Side-chain swaps in an antibody Fv against biotin carboxyl carrier protein

The target is the biotin carboxyl carrier protein of acetyl-CoA carboxylase from Pseudomonadota.

Target sequence: MSPLPGTFYRKPSPDSENFKNDGDSVEIDDVVGLAEVMKSFHEIKSTVSGGKIQFLIEDGDAIMPGQVIAEVE

Starting Fv, numbered sequentially along each chain: VH: QVQLVESGGVVVQPGGSLRLSCAASGFTFSDASMHWVRQAPGKGLEWVSLISQSGAMKHYSDSVKGRFTISRDNSKNSLYLQMNSLRTEDTALYYCAKDHGSIYEGSFIDAWGQGTLVTVSS VL: QSVLTQPPSASGTPGQRVTISCSGSSAIIDEYGVNWYQHLPGTAPKLLIYSDNKRPSGVPDRFSGSKSGTSASLAISGLQSEDEADYYCAATGDYGRKVFGGGTKLTVL

A model of the two together, with the target as the first chain:
């Protein structure tokens, strides 16, 4: 998985809107965030359709390998 | 082997528009961030733009921001650069470039095309 | 914007060792690495060194890289006439943006 901690982002740039907000609907392959690891940016996509996303971490938070960042209800 | 083939470079007048294309092969295109890098005559390499794997993140150098738009079509293994409001200083050889993008090795350009020449001249 | 500074030119004779320096701020030259590219006239740029000192497959071991603080260096030992080219250092800035040095024209005398 990823090496030790990367950074999670909810938006593509500081001036942009979030990809998704808490309570938004998601479809498979919707981009919900970015993981920065060693200055490599990796899109984080929904693996499920339907339901509403709830983020467990905040924009700019450190993340660990395999850490769950959001749930879909 | 990775191959990147640019096309679309021609002579255009200032204020004109032009779209560059890059055909990619030899890797899973949708897994890679991509870049445009240019080289003006007699000058060094200048980074122009990047696009993330599905296009969710795009960034531009200040010199082209607002005039150029990067895009990709992953079903066609193709990268594009739409260039509007062209200026004489945009004259350059434009390279398509692939980002390595590894959580273990970091981010760097690991493959380049041969470039396509854009000349902006009256 | 971050700047990477290289000497505009370098020279050596066949068989010699030459080095090309690259300096910048700690914001751009950091623990995530400096890369080096060879650009021969009329060809695509080629990756020589990544992550400060690693060589991709197919790059001869006479090319080596190092970094100390905010200064990186490309060394070419056993200089050959085909090494005559432009050499660029590069690093990754914010949001995956790339920064290139101004380039060094290496002449083999």

All structures and effects on binding here are computed, judged from how a predicted interface looked and not from any measurement.

The first mutant was VH I103->E, in CDR-H3, where the isoleucine rested against target V37 and H42. The predicted verdict was an equivalent binder, so the starting design stayed. The glutamate kept V37 but lost H42, and VH A56 lost its packing against target E43. Apparently this position did not need a hydrophobic side chain.

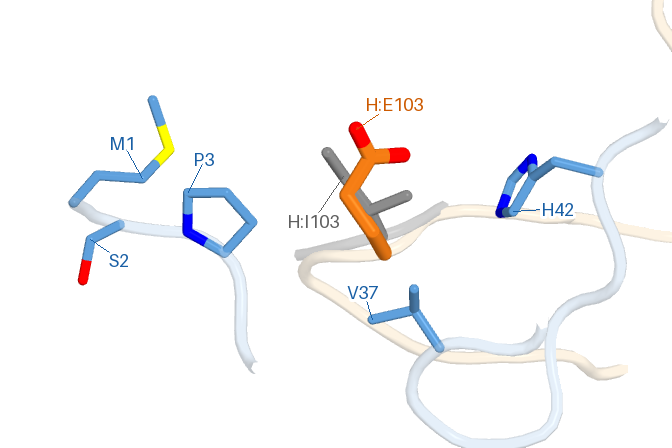
VH I103->E near target V37 and H42, with the old side chain gray, the new one orange and target residues blue. Throughout, dashed lines are the polar contacts of just the one model drawn; only those that persist from model to model count as bonds in the text.

VH Q53->N shortened a CDR-H2 glutamine that hydrogen-bonded to the backbone of target F41, lay against target E43 and bonded to it through its own backbone. The swap left the predicted hold on the target far looser. The complex could not be modelled with confidence. Asparagine has the same amide on a shorter stem, so it may simply have failed to reach F41.

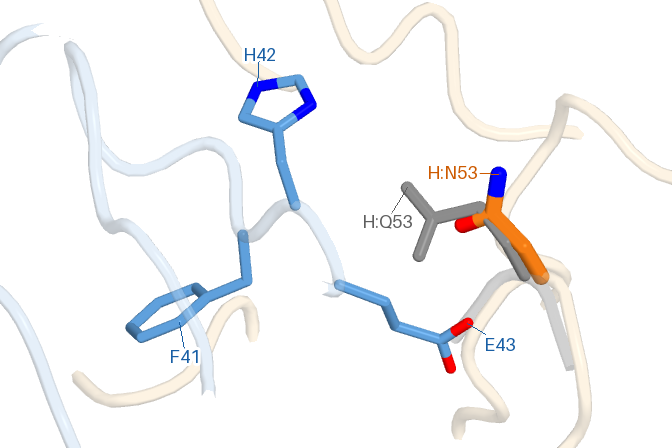
VH Q53->N with target F41, H42 and E43.

Next door, VH S54->T replaced a serine that hydrogen-bonded to target E43 through both backbone and hydroxyl. In the model, this mutant appeared to bind just as tightly, and serine stayed. Threonine preserved those bonds and added packing against E43, while VH I103 picked up target L4. The shared hydroxyl probably did the useful work, with the extra methyl merely tolerated.

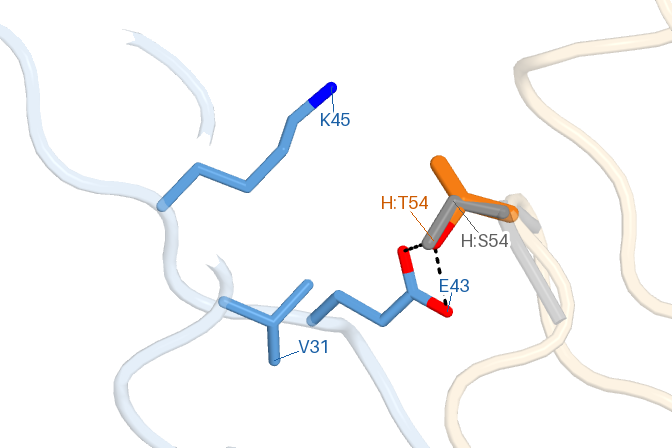
VH S54->T with target V31, E43 and K45.

VH A56->G removed the methyl from a CDR-H2 alanine that nestled against target F19, V31 and E43 and made a backbone hydrogen bond to E43. The computed verdict was an impaired binder. No reliable arrangement of the complex emerged. Glycine would be expected to leave a small hydrophobic gap and make the loop around E43 floppier.

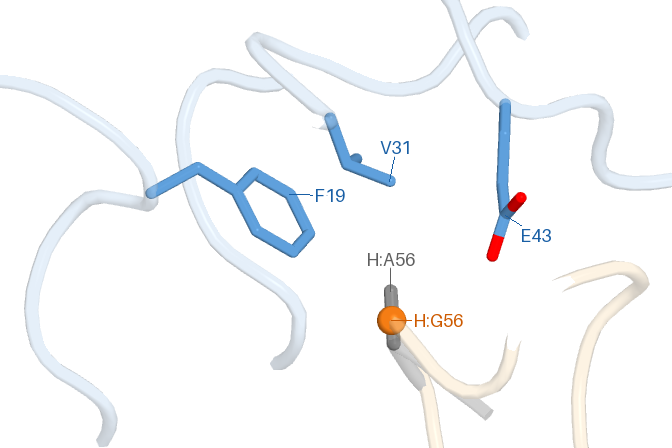
VH A56->G with target F19, V31 and E43.

VL G96->E put a side chain on a CDR-L3 glycine that only grazed target K39 and F41. This left the predicted hold tighter, and the mutant became the best design so far. The glutamate lay against target S40 and F41 and hydrogen-bonded to the F41 backbone. It likely filled unused space while giving an exposed strand backbone a polar partner. No salt bridge to K39 appeared.

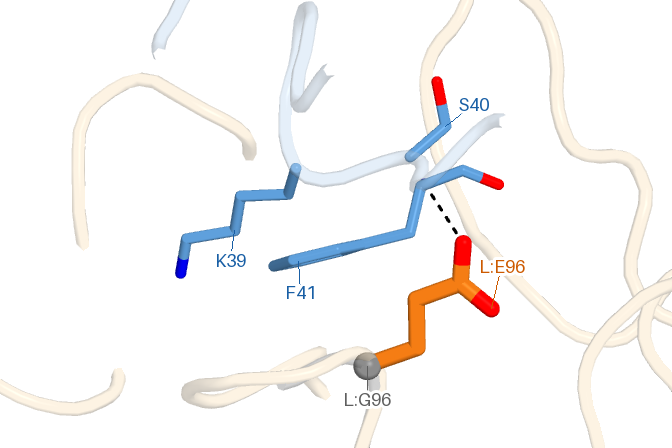
VL G96->E with target K39, S40 and F41.

VH S52->I replaced a CDR-H2 serine that touched target E43 and hydrogen-bonded to it. The Fv appeared to bind more tightly in the prediction, so I52 joined VL E96 in the best design so far. Isoleucine gave up the hydrogen bond but still leaned on E43. VH G55 gained a backbone bond to E43 and VH S107 reached target K39, while the backbone bonds from VH Q53 to E43 and VH S102 to target S40 disappeared. The branched side chain may have settled the loop into a better shape around E43.

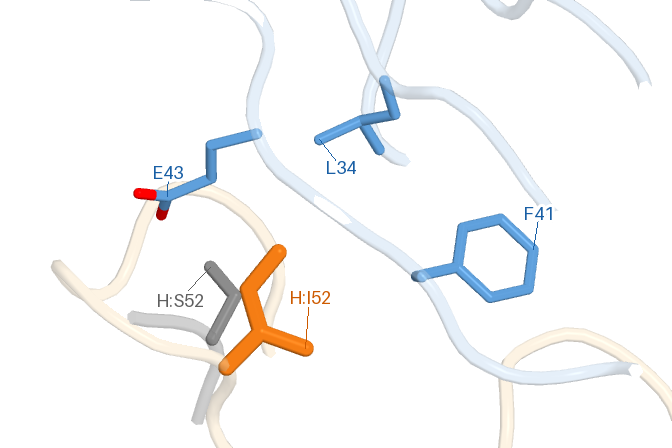
VH S52->I with target L34, F41 and E43.

VH M57->W enlarged a CDR-H2 methionine that sat in the hydrophobic patch formed by target P12, L34 and F41. The predicted verdict was a badly impaired binder. Tryptophan still touched that patch and even hydrogen-bonded to the P12 backbone. However, VH H59 lost its own bond to that backbone, VH S107 lost target K39 and VL Y95 lost target S13. The rigid ring probably made room for itself at its neighbors' expense.

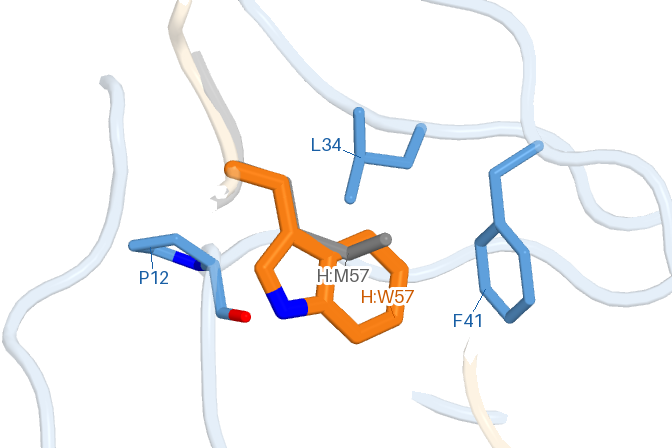
VH M57->W with target P12, L34 and F41.

VL E96->F put an aromatic ring in place of the glutamate that touched target S40 and F41 and bonded to the F41 backbone. It left the modelled hold much looser. The prediction gave no trustworthy placement of the Fv. A phenyl ring cannot make that hydrogen bond, and it may also have been too wide for the space.

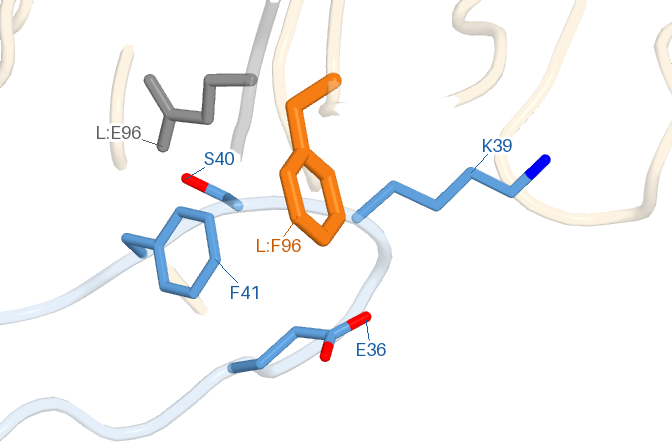
VL E96->F with target E36, K39, S40 and F41.

VH I103->E then returned, now alongside VH I52 and VL E96, where the isoleucine touched target L4, V37 and H42. This time the Fv appeared to bind more tightly in the model, and E103 entered the best design so far. The glutamate gave up L4 but kept both V37 and H42, while VL E96 lost target S40. A carboxylate beside histidine could be favorable, though no hydrogen bond or salt bridge showed up, so the contacts don't fully explain the gain. Since the same swap had been neutral earlier, its value seemed to depend on the surrounding residues.

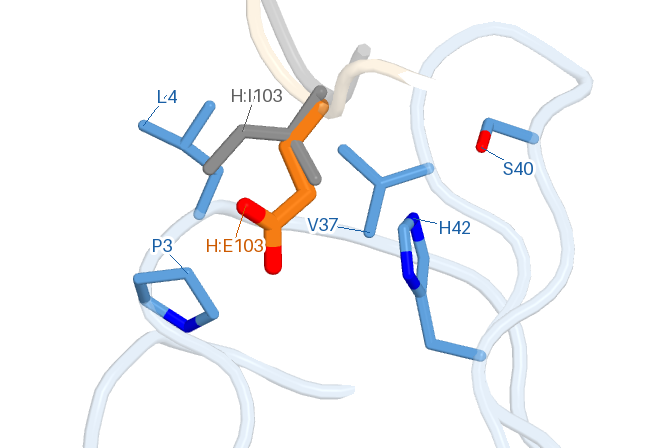
VH I103->E with target L4, V37 and H42.

VH H59->K changed a CDR-H2 histidine that hydrogen-bonded to the backbone of target P12 and touched target S13. The computed verdict was an equivalent binder, and histidine stayed. Lysine kept the P12 bond and added one to S13, but VL Y95 lost target S13 and P14. The gain and loss may have cancelled, with either side chain able to serve as the donor to P12.

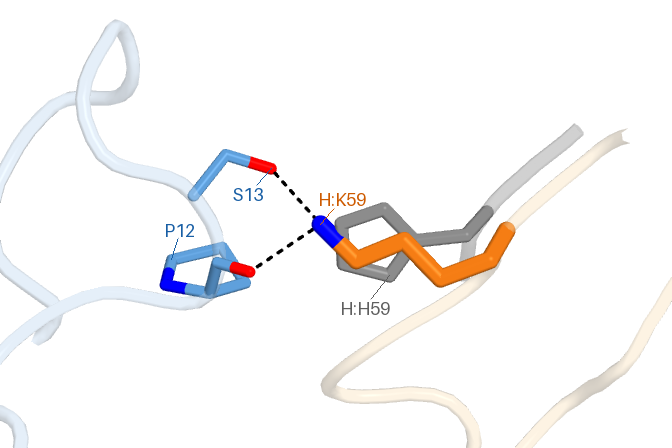
VH H59->K with target P12 and S13.

VL Y95->I replaced the CDR-L3 tyrosine that spanned target S13, P14 and F41. The predicted hold came out far looser. Isoleucine reached only F41, and VH H59 lost both its P12 bond and its S13 contact, although VL E96 regained target S40. The broad ring probably covered the proline loop and supported H59 in a way a shorter aliphatic side chain could not.

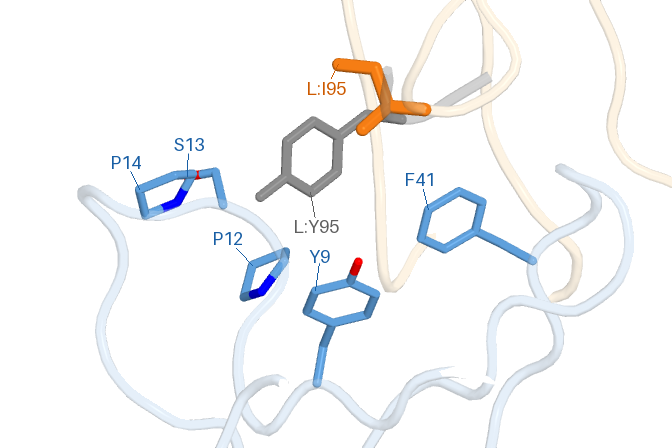
VL Y95->I with target P12, S13, P14 and F41.

VL E96->Y again replaced the glutamate that lay against target F41 and bonded to its backbone. The mutant appeared to bind far less tightly in the prediction. As with phenylalanine, the complex was too uncertain to read contacts from. Adding a hydroxyl did not rescue the ring, which suggests that aromatic bulk was itself a problem here.

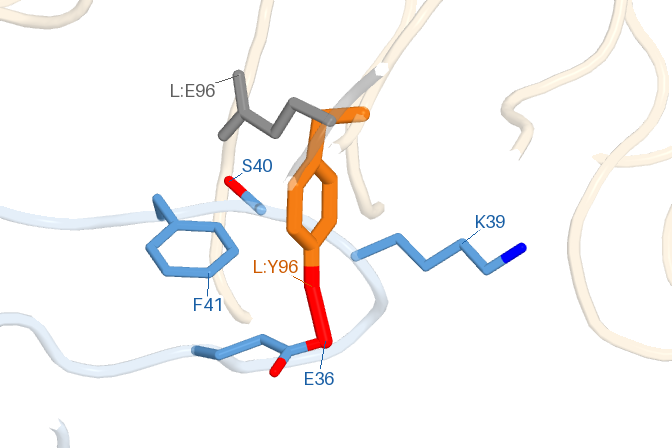
VL E96->Y with target E36, K39, S40 and F41.

VH I52->L moved the branch point of the isoleucine that leaned on target E43. The predicted verdict was a severely impaired binder. Leucine touched target F41 as well as E43, and VH S102 recovered its backbone bond to target S40, but VH G55 lost its bond to E43 and VH Q53 no longer rested against it. With serine workable and isoleucine better, the likely issue was shape more than hydrophobicity: branching farther from the backbone may have disturbed the loop around E43.

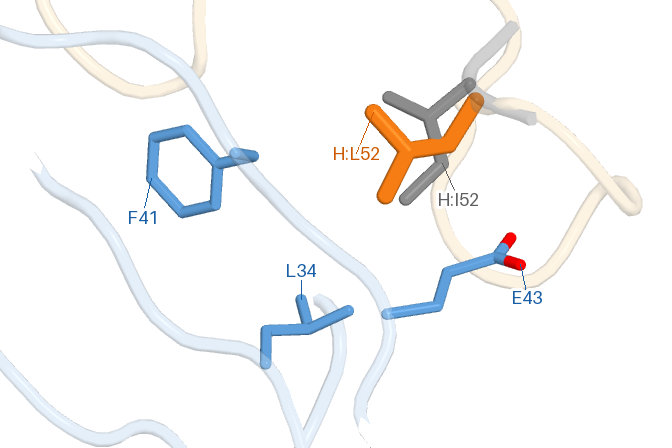
VH I52->L with target L34, F41 and E43.

VH G106->Q added a side chain to a CDR-H3 glycine that just brushed target M38 and S40. That left the computed hold looser. The glutamine hardly met M38 either. VH S107 gained a backbone-to-backbone bond with M38 and VL E96 regained S40, but VH E103 lost target V37. Glycine may have allowed a loop shape that glutamine disturbed for little contact of its own.

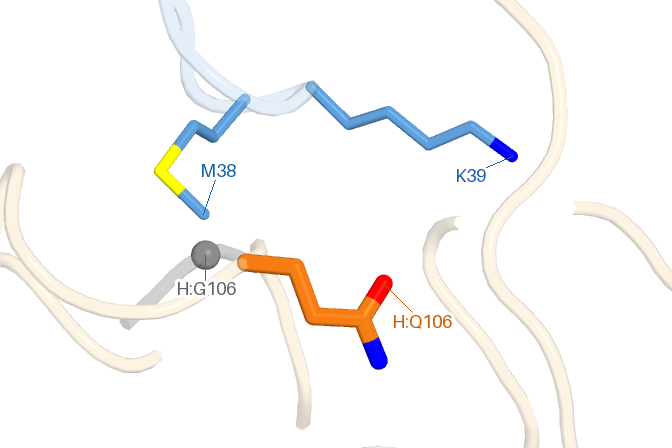
VH G106->Q with target M38 and K39.

VH Y104->M replaced a CDR-H3 tyrosine that had only a glancing contact with target M38. In the model, the Fv appeared to bind just as tightly, so tyrosine stayed. Methionine settled against target P3 with no other contact changes. This position probably lay at the rim of the interface, where neither side chain contributed much.

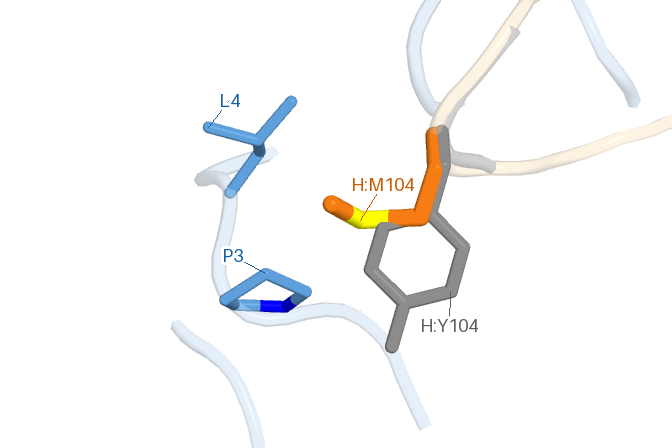
VH Y104->M with target P3 and L4.

VH M57->I put a branched side chain in place of the methionine lying against target P12, L34 and F41. The computed verdict was a greatly impaired binder. The Fv could not be placed on the target with any certainty. Taken with the tryptophan mutant, this suggested that the patch suited methionine's long, slim, flexible chain, and that being hydrophobic was not enough.

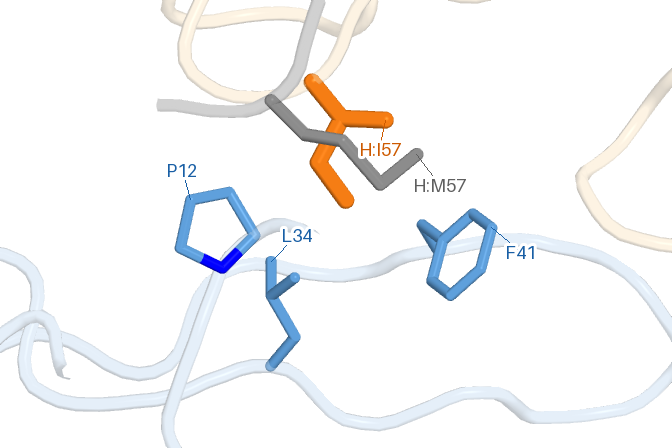
VH M57->I with target P12, L34 and F41.

VH G101->R replaced a CDR-H3 glycine that made only faint contact with target S40 and H42. It left the predicted hold looser. Arginine lay against H42 and hydrogen-bonded to both H42 and the target F41 backbone, while S40 lost VH S107 and gained VL E96. The contacts alone don't account for the drop. Confining a long charged side chain, or losing glycine's backbone freedom, may have cost more than the new bonds returned.

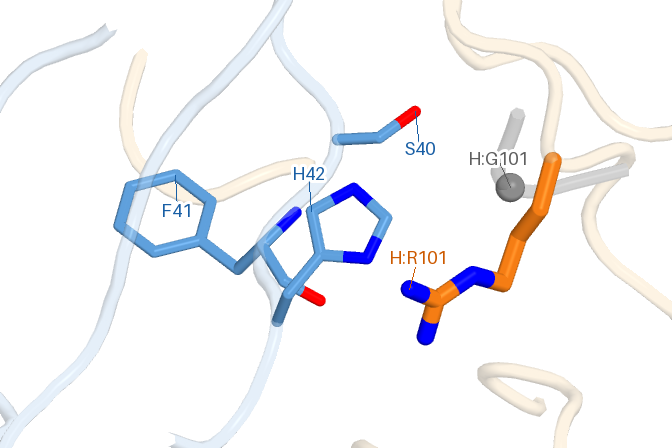
VH G101->R with target S40, F41 and H42.

VL E96->G took the glutamate that touched target F41 and bonded to its backbone back to the starting residue. The mutant appeared to bind less tightly in the prediction. Glycine again only skimmed target K39 and F41. VH Q53 lost its packing against target E43 and VL Y95 lost target S13, though VH S102 regained its bond to target S40. The reversal indicated that E96 still contributed after the other swaps had been added.

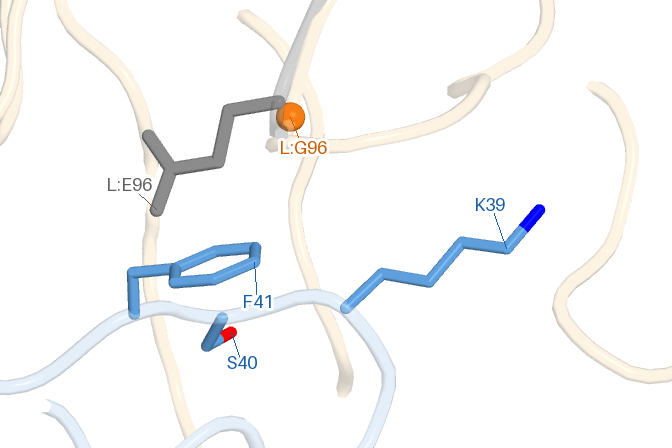
VL E96->G with target K39, S40 and F41.

The best design overall carried VH S52->I + VH I103->E + VL G96->E. It was predicted to bind far better than the starting Fv, with a confidently modelled interface.

Final Fv: VH: QVQLVESGGVVVQPGGSLRLSCAASGFTFSDASMHWVRQAPGKGLEWVSLIIQSGAMKHYSDSVKGRFTISRDNSKNSLYLQMNSLRTEDTALYYCAKDHGSEYEGSFIDAWGQGTLVTVSS VL: QSVLTQPPSASGTPGQRVTISCSGSSAIIDEYGVNWYQHLPGTAPKLLIYSDNKRPSGVPDRFSGSKSGTSASLAISGLQSEDEADYYCAATGDYERKVFGGGTKLTVL

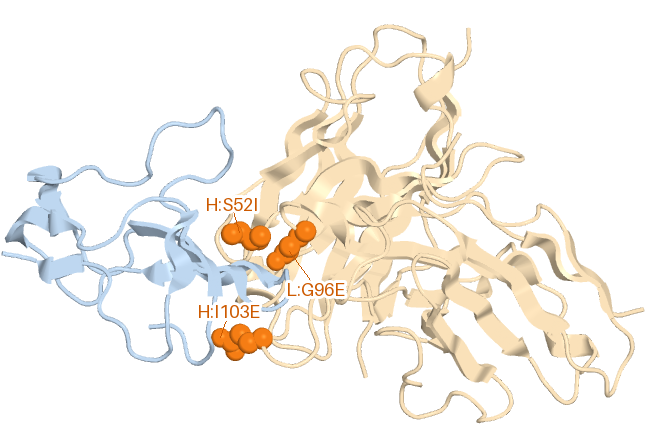
The whole final complex, with the target pale blue, the Fv pale orange and the side chains that differ from the start as orange spheres.

The predictions favor a binder that follows the target's K39 to E43 stretch and covers the neighboring patch of P12, L34 and F41. Around E43, they favor isoleucine at VH 52, serine or threonine at VH 54 and alanine at VH 56, in a loop whose backbone supplies hydrogen bonds. The F41 backbone is best served by long polar side chains, VH Q53 and VL E96. The hydrophobic patch suits flexible VH M57, and the P12 to P14 loop suits the ring of VL Y95 plus a donor, histidine or lysine, at VH 59. Glutamate at VH 103 was favored beside target V37 and H42 once VH I52 and VL E96 were present. Target K39 kept its salt bridge to VL D30 and its contacts with VL Y32 and T92, though those positions were never varied.

The predictions argue against aromatics at VL 96, leucine at VH 52, and tryptophan or isoleucine at VH 57. They also disfavor trimming VH Q53, VH A56, VL Y95 or VL E96, and putting long side chains on VH G101 or G106. Extra contacts at the swapped residue were a poor guide by themselves, since several mutants gained them while their neighbors lost others and the predicted binding fell.